Engineer: The target is a PIN domain-containing protein from Cyanophyceae: MRRVFADTGYWVALLNPKDELHQKARDISKQMDSLYIFTSEMVLAEVLNDFSKRGAFFRQAAIELIESLYNHPNVTVIQQPDYRVWVKQP

The starting nanobody, numbered sequentially rather than by an antibody scheme, is: EVQLVESGGGLVQPGGSLRLSCVGSGRNYIIYNAGWYRQAPGQEPEFLARITLDGGTNYADSVKGRFTISRDLAKSTVYLQMDYLKPEDTAVYYCNAEFLLGDENAWGQGTQVTVSS

A model of the two together, with the target as the first chain:
């Protein structure tokens, strides 16, 4: 099973049917049960910030997507490093 | 596995209203596109309404102005509000949904709507 990283552009294209790359993103999402998908908390935060600017409907869609990704068996959300550990160590 | 469950059908007088619901369950995936269809005995299936992820709607001419499709993303639910019902609206009503994540397309079991005096 192939491993892929999904960036902000992919998720934005997926959620917005008017995005120029929407159909390409949708075609990839149809293969989701046969892929191992990696993304990051920073990517998902960027997605939420972008769609929050587009109104309540798109903000809610982004929230639902993010929750679905944390629960999806083929998706791994990479956590940000804890910068407090290396920056603030005594 | 994903499932769709229709509800809200029943017996109603001509001119009355019903609201059908179609709830997605199983894995917690967003409904990408959804639609309502109906089939009366001895008839071909008929498309009624479709709603897309961004809220765009499309209706068959036979129901435009009387039926309204809508959705609630947080509840994974699609609705069909049916107003000014006529005896010719009598049929089994089915919902269909295409999910955003994965190549899954599901149908509900159907709910009977009967419009008669």
């Amino acid at each position: 099973m192939r491993r892929v990283f999904a960036d902000t552009g992919y998720w934005v294209a997926l959620l917005n049917p008017k995005d120029e790359l929407h159909q390409k993103a949708r075609d990839i999402s149809k293969q989701m049960d046969s892929l191992y998908i990696f993304t990051s908390e920073m990517v998902l935060a960027e997605v939420l910030n972008d769609f929050s600017k587009r109104g309540a409907f798109f903000r809610q869609a982004a929230i639902e997507l993010i929750e679905s990704l944390y629960n999806h068996p083929n998706v791994t959300v990479i956590q940000q490093p804890d910068y407090r550990v290396w920056v603030k160590q005594p | 596995e994903v499932q769709l469950v229709e509800s809200g059908g029943g017996l109603v007088q001509p001119g009355g209203s019903l609201r059908l619901s179609c709830v997605g369950s199983g894995r917690n995936y967003i409904i990408y596109n959804a639609g309502w269809y109906r089939q009366a005995p001895g008839q071909e299936p008929e498309f009624l309404a479709r709603i897309t992820l961004d809220g765009g709607t499309n209706y068959a001419d036979s129901v435009k102005g009387r039926f309204t499709i809508s959705r609630d993303l947080a509840k994974s639910t699609v609705y069909l509000q049916m107003d000014y019902l006529k005896p010719e609206d009598t049929a089994v009503y089915y919902c269909n949904a295409e999910f955003l994540l994965g190549d899954e397309n599901a149908w509900g079991q159907g709910t009977q709507v009967t419009v008669s005096s």

Analyst: All structures and binding effects here are computed, not measured, and may be mistaken.

Engineer: What do I30S in CDR1 and F99L and D103H in CDR3 do together?

Analyst: Predicted affinity falls, so the start remains the working design. Originally I30 rests against target E64 and L65, F99 makes a backbone hydrogen bond to target R26, and D103 touches target K30. The variant has no reliable placement, and no single substitution can be blamed.

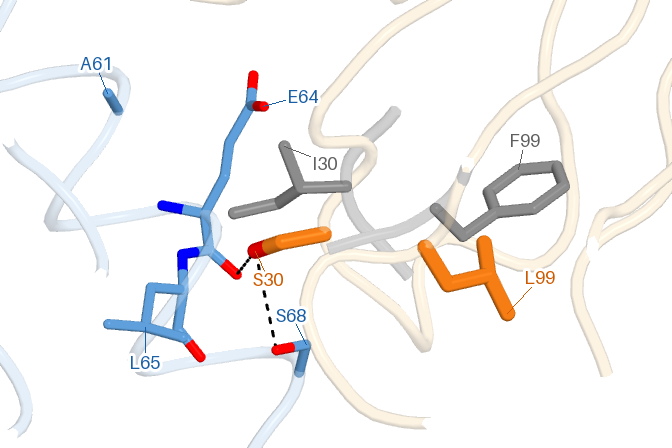
I30S and F99L are shown with target A61, E64, L65 and S68, with old side chains gray, new ones orange and target residues blue. The close-ups each come from a single predicted structure, whose polar contacts are dashed; some don't hold up in repeat predictions, and the text doesn't count them.

Engineer: How about Y32F in CDR1?

Analyst: It is expected to hurt, and is dropped. Y32 lies against target H22 and R26 and hydrogen-bonds to H22. Phenylalanine lacks only the hydroxyl, yet the binding mode becomes uncertain, suggesting that this group matters.

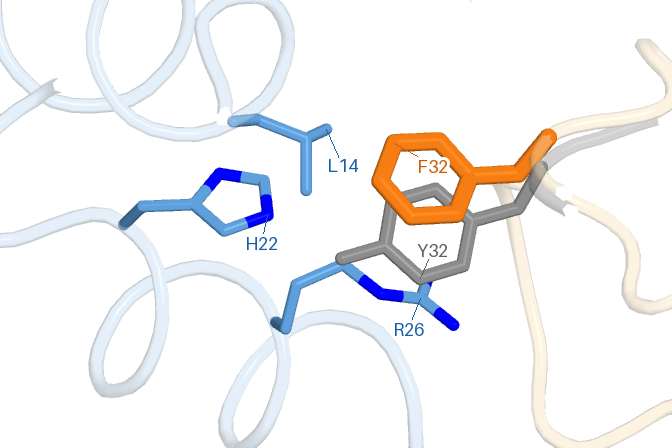
Y32F is shown with target L14, H22 and R26.

Engineer: And G55L in CDR2?

Analyst: Predicted affinity rises, making this the working design. Glycine only grazes target F57, whereas leucine sits against the ring, plausibly burying nonpolar surface. Framework L73 and A74 also reach target Q60, though CDR1 loses contacts with target S68 and H72.

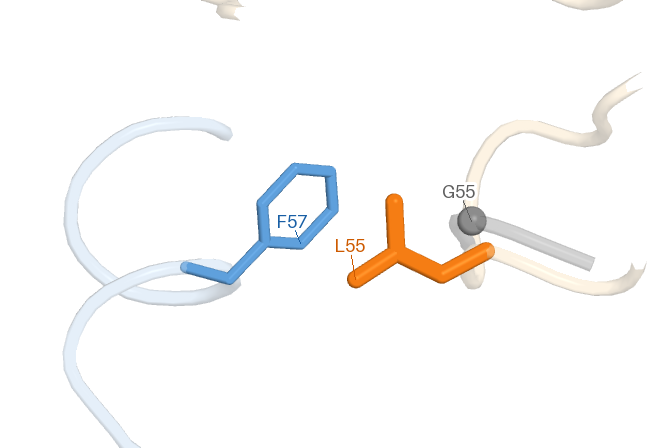
G55L is shown with target F57.

Engineer: What happens with D103Y?

Analyst: It scores below the working design and is set aside. Both residues touch target K30, so the contacts leave the result unexplained. Losing a negative charge near lysine may contribute.

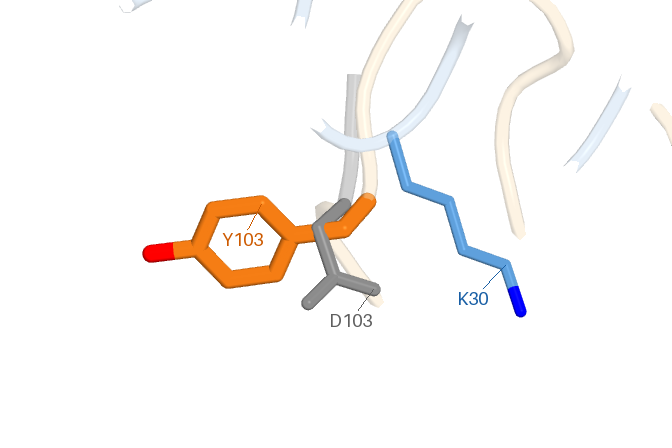
D103Y is shown with target K30.

Engineer: What about I30V?

Analyst: Predicted affinity is essentially unchanged, and isoleucine stays. The shorter valine gives up target S68 but holds E64 and L65, apparently enough for a nonpolar side chain on this helix.

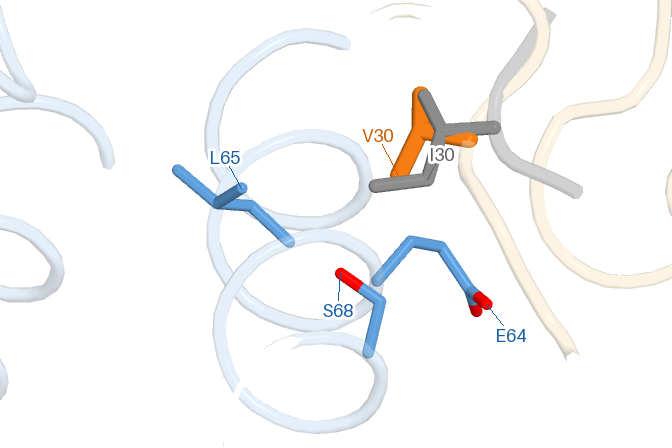
I30V is shown with target E64, L65 and S68.

Engineer: Suppose N28Q and I30M go in together.

Analyst: They are expected to help, and both join the working design. Flexible methionine leaves target S68, keeps E64 and L65, and reaches L15 and A61. Glutamine exchanges asparagine's hydrogen bond to target H72 for glancing contacts, while binder Y29 returns to H72. Wider nonpolar contact may explain the gain, but neither substitution is isolated.

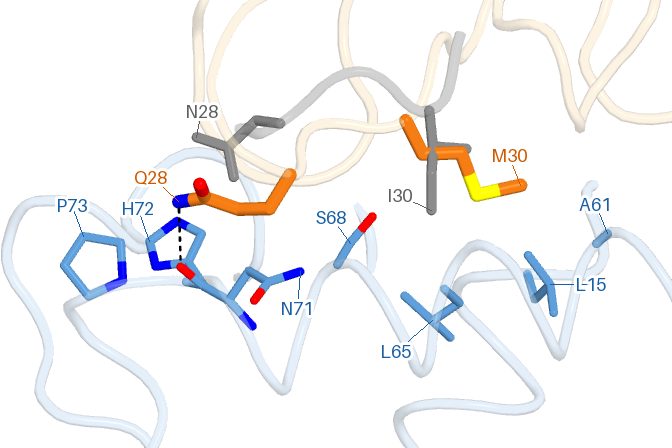
I30M and N28Q are shown with target L15, A61, L65, S68, N71, H72 and P73.

Engineer: How do L100N and L101Y in CDR3 fare?

Analyst: Predicted affinity falls sharply, and both leucines stay. L100 meets target L14, with backbone hydrogen bonds to R26 and S29, while L101 nestles among target M32, L65, S68, L69 and H72. The variant finds no dependable pose. Polar asparagine, bulky tyrosine or both may suit this largely nonpolar surface poorly.

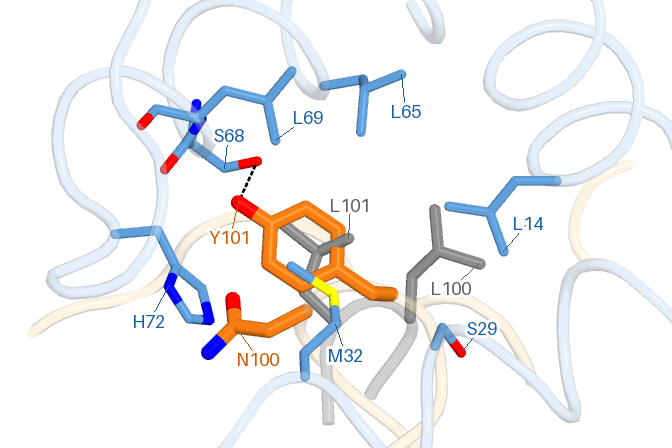
L101Y and L100N are shown with target L14, S29, M32, L65, S68, L69 and H72.

Engineer: And L100P alone?

Analyst: It scores far below the working design and is discarded. Proline keeps the backbone bond to target S29 and touches L65, but loses L14 and the bond to R26. Neighboring L101 leaves target L65 and S68, so the rigid ring probably distorts the loop.

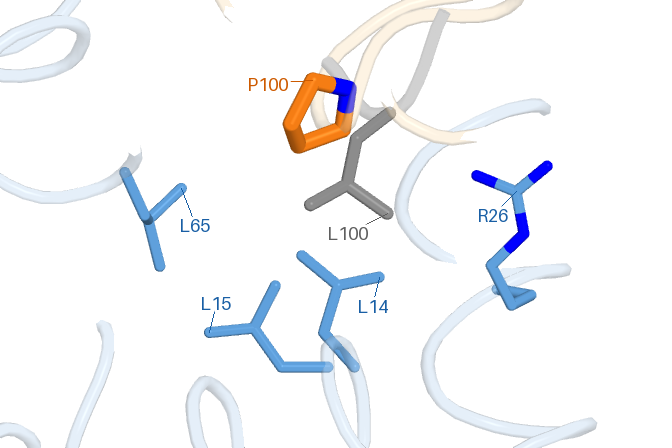
L100P is shown with target L14, L15, R26 and L65.

Engineer: What comes of G56D in CDR2 with E98D and G102I in CDR3?

Analyst: The combination is predicted to improve binding and becomes the working design. Glycine 56 has no stable partner, while aspartate forms a salt bridge with target K18. Conversely, shorter D98 loses the salt bridge to target R26, and I102 gives up glycine's backbone bonds to R26 and S29. Binder R27 and Y29 gain contacts with target S68 and P73, respectively. The new charge pair may outweigh the losses, though credit cannot be divided.

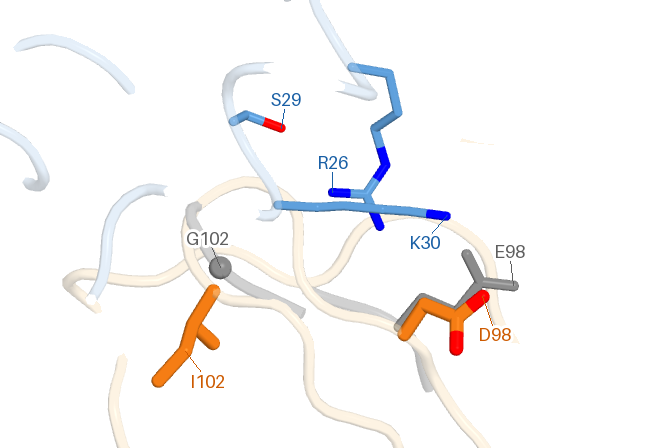
G102I and E98D are shown with target R26, S29 and K30.

Engineer: What about Q28I with L53R?

Analyst: They are expected to hurt badly, and neither is kept. Q28 now lies against target N71 and H72, and L53 in CDR2 against target L15. The variant cannot be placed with confidence. Putting a charge beside leucine is one possible cause, but Q28I could also contribute.

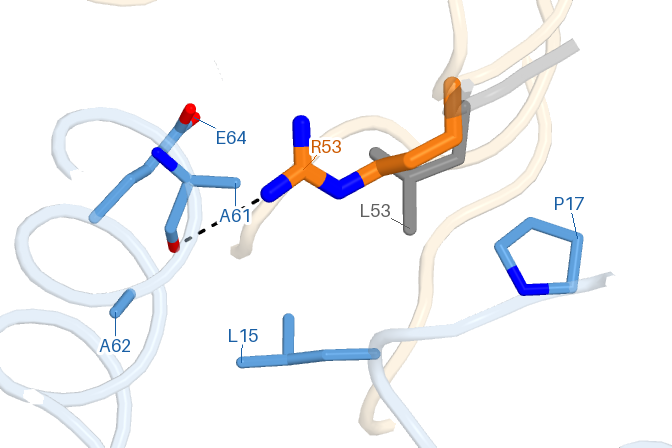
L53R is shown with target L15, P17, A61, A62 and E64.

Engineer: How does L100D do?

Analyst: Predicted affinity falls steeply, so leucine remains. Aspartate only brushes target L14, R26 and S29, without leucine's backbone bonds, and binder R27 loses its salt bridge to target E64. Like the asparagine and proline variants, this suggests the site needs nonpolar bulk on an undistorted backbone.

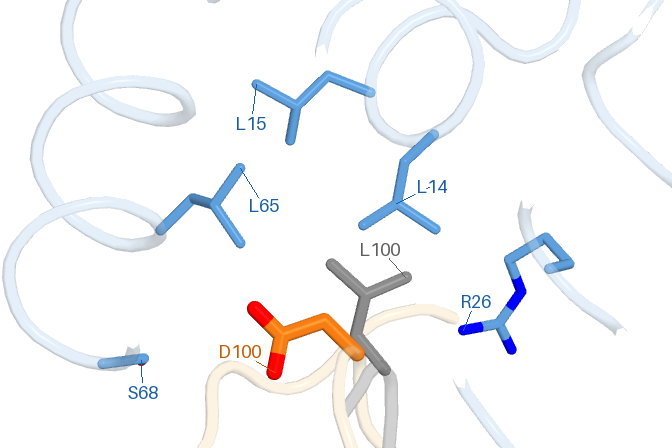
L100D is shown with target L14, L15, R26, L65 and S68.

Engineer: And Y29E in CDR1?

Analyst: It is predicted to impair binding severely, and is dropped. Tyrosine offers a flat face to target H72 and P73, whereas glutamate finds no lasting partner. Binder R27 also lets go of target E64 and S68, so the ring may steady the whole loop.

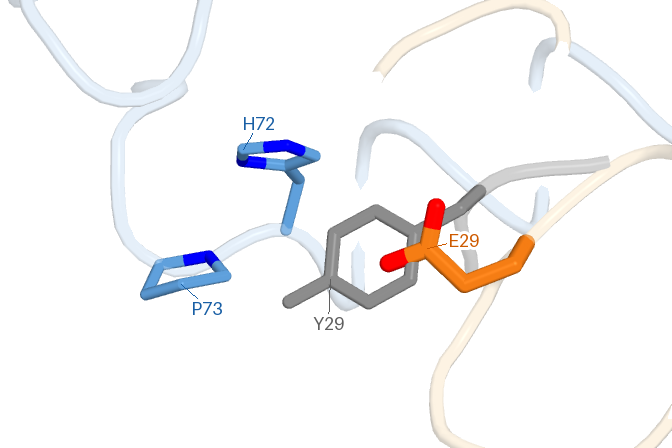
Y29E is shown with target H72 and P73.

Engineer: What do M30W and F99W do?

Analyst: The pair scores far below the working design, which stands. W30 adds target L15 and A61 but leaves S68, and W99 preserves the backbone bond to target R26. Meanwhile binder R27, Q28 and Y29 lose contacts with target S68, N71 and H72, respectively. Tryptophan's bulk may displace CDR1, though the two effects are entangled.

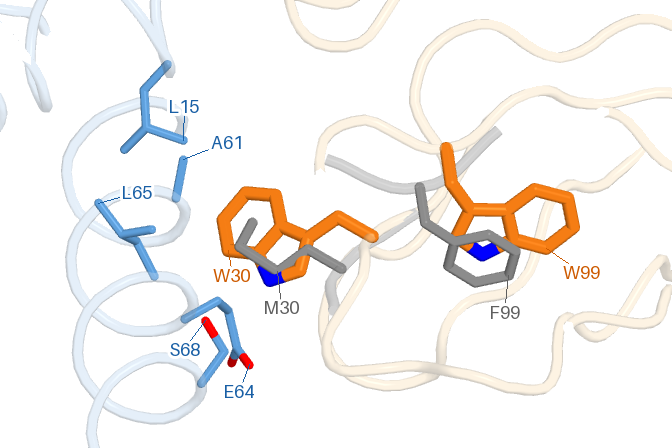
M30W and F99W are shown with target L15, A61, E64, L65 and S68.

Engineer: What about F99L by itself?

Analyst: Predicted affinity falls, and phenylalanine stays. The backbone bond to target R26 fades to a faint contact, and CDR1 rearranges, costing binder R27 its salt bridge. The ring may act indirectly by shaping CDR3.

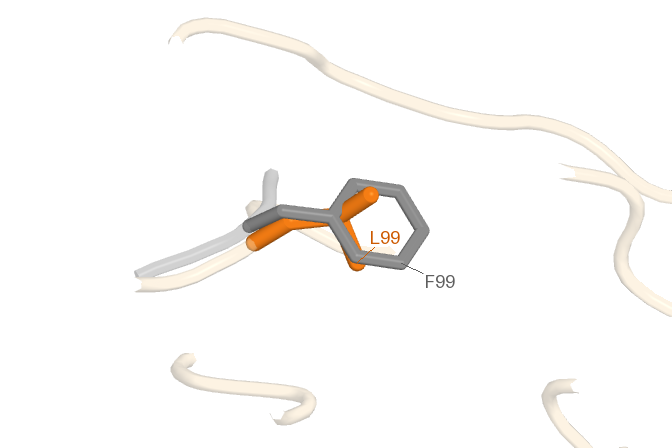
F99L is shown with no target residue close enough to draw.

Engineer: Take D54Y with L55A in CDR2.

Analyst: This is expected to hurt and is not carried forward. Y54 keeps target P17 and adds L15, but cannot form aspartate's salt bridge to K18, and binder D56 loses its own. A55 hardly reaches target F57. Lost charge pairing or weaker packing could be responsible.

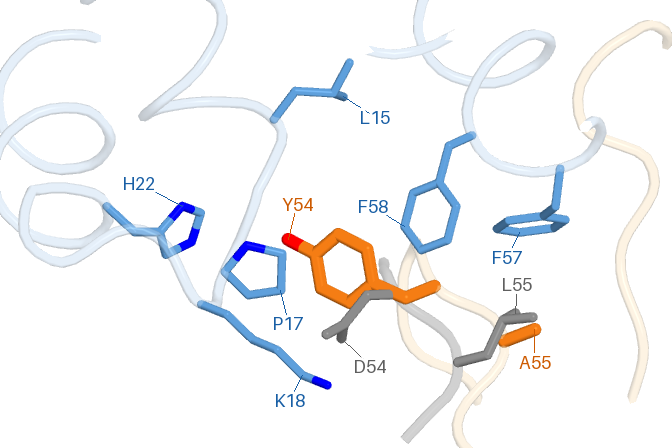
D54Y and L55A are shown with target L15, P17, K18, H22, F57 and F58.

Engineer: And L55A with F99Y?

Analyst: Predicted affinity rises, and both enter the working design. Here alanine maintains contact with target F57, tyrosine retains the backbone bond to target R26, and binder D54 gains target F58. These small shifts do not clearly explain the gain. Since alanine is tolerated here, D54Y looks the likelier cause of the previous loss.

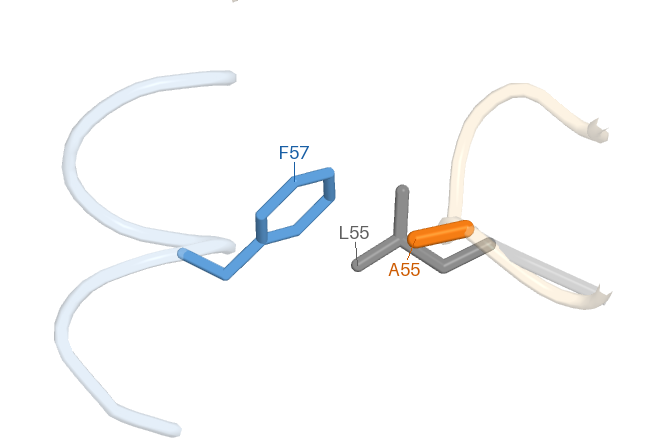
L55A is shown with target F57.

Engineer: How about Q28H with L101E?

Analyst: They are predicted to impair binding greatly, and both are dropped. H28 leaves target H72 but hydrogen-bonds to the backbone of N71. E101 gains a hydrogen bond to target S68, yet loses leucine's contacts with M32 and L65 and its backbone bond to H72. New polar bonds probably cannot repay a charge in this greasy site, though histidine may share the blame.

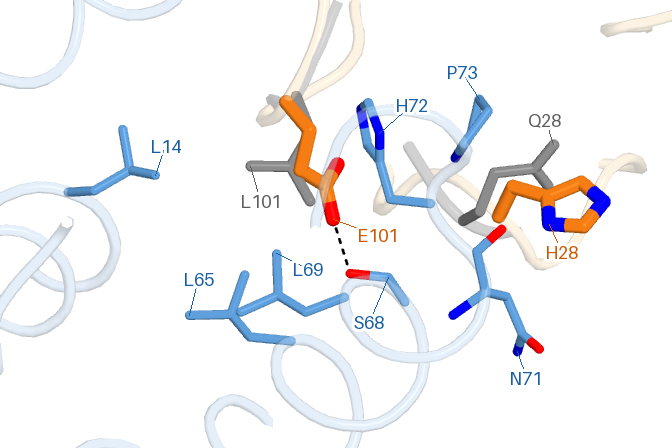
L101E and Q28H are shown with target L14, L65, S68, L69, N71, H72 and P73.

Engineer: What about Y99W, I102Y and D103E?

Analyst: Predicted affinity falls a long way, leaving the working design unchanged. W99 still bonds to target R26 through the backbone and E103 still touches K30, but Y102 only skims D33, which isoleucine sits against. Binder L101 loses its backbone bond to target H72. Three larger side chains may crowd CDR3, with individual shares unknown.

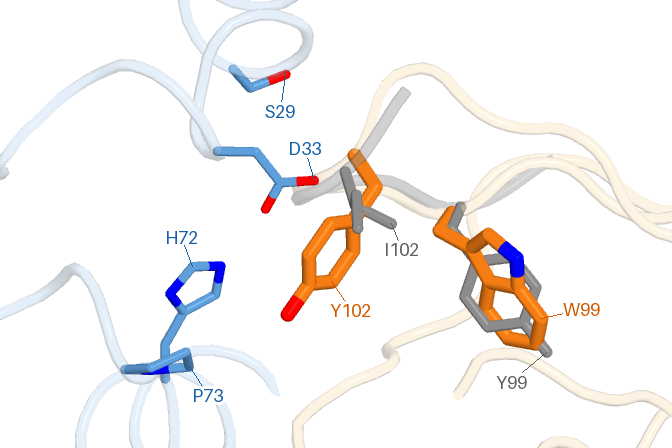
I102Y and Y99W are shown with target S29, D33, H72 and P73.

Engineer: Which design comes out best?

Analyst: The one carrying N28Q, I30M, G55A, G56D, E98D, F99Y and G102I. Its predicted affinity is far above the start's, and its interface is modelled with confidence: EVQLVESGGGLVQPGGSLRLSCVGSGRQYMIYNAGWYRQAPGQEPEFLARITLDADTNYADSVKGRFTISRDLAKSTVYLQMDYLKPEDTAVYYCNADYLLIDENAWGQGTQVTVSS

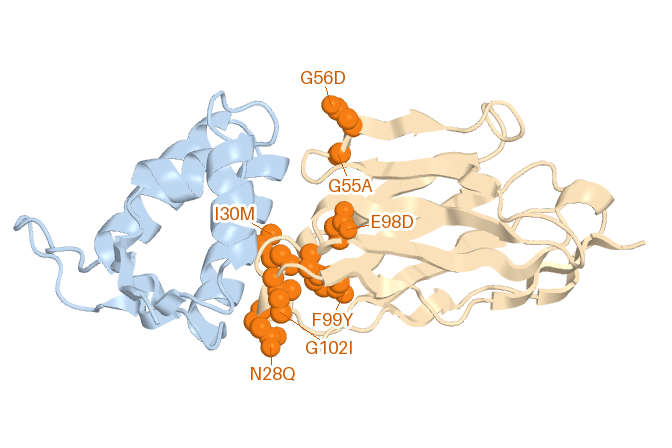
The final complex shows the target in pale blue and the binder in pale orange, with side chains that differ from the start as orange spheres.

Engineer: So what does this target want from a binder?

Analyst: The predictions favor leucines at binder 100 and 101, covering target L14, M32 and L65, with backbone bonds to R26, S29 and H72. Position 99 does best with phenylalanine or tyrosine. In CDR1, they favor Y29 against target H72 and P73, a medium nonpolar residue at 30 beside E64 and L65, and Y32 with its hydroxyl for H22, while binder R27 pairs with target E64. In CDR2, they favor L53 against target L15, alanine or leucine at 55 against F57, and aspartates at 54 and 56 for K18.

They disfavor acidic residues at binder 29 and 100, proline at 100, and replacing D103 with tyrosine. Charges at 53 or 101 and tryptophan at 30 or 99 also look unfavorable, though that evidence comes only from combined substitutions.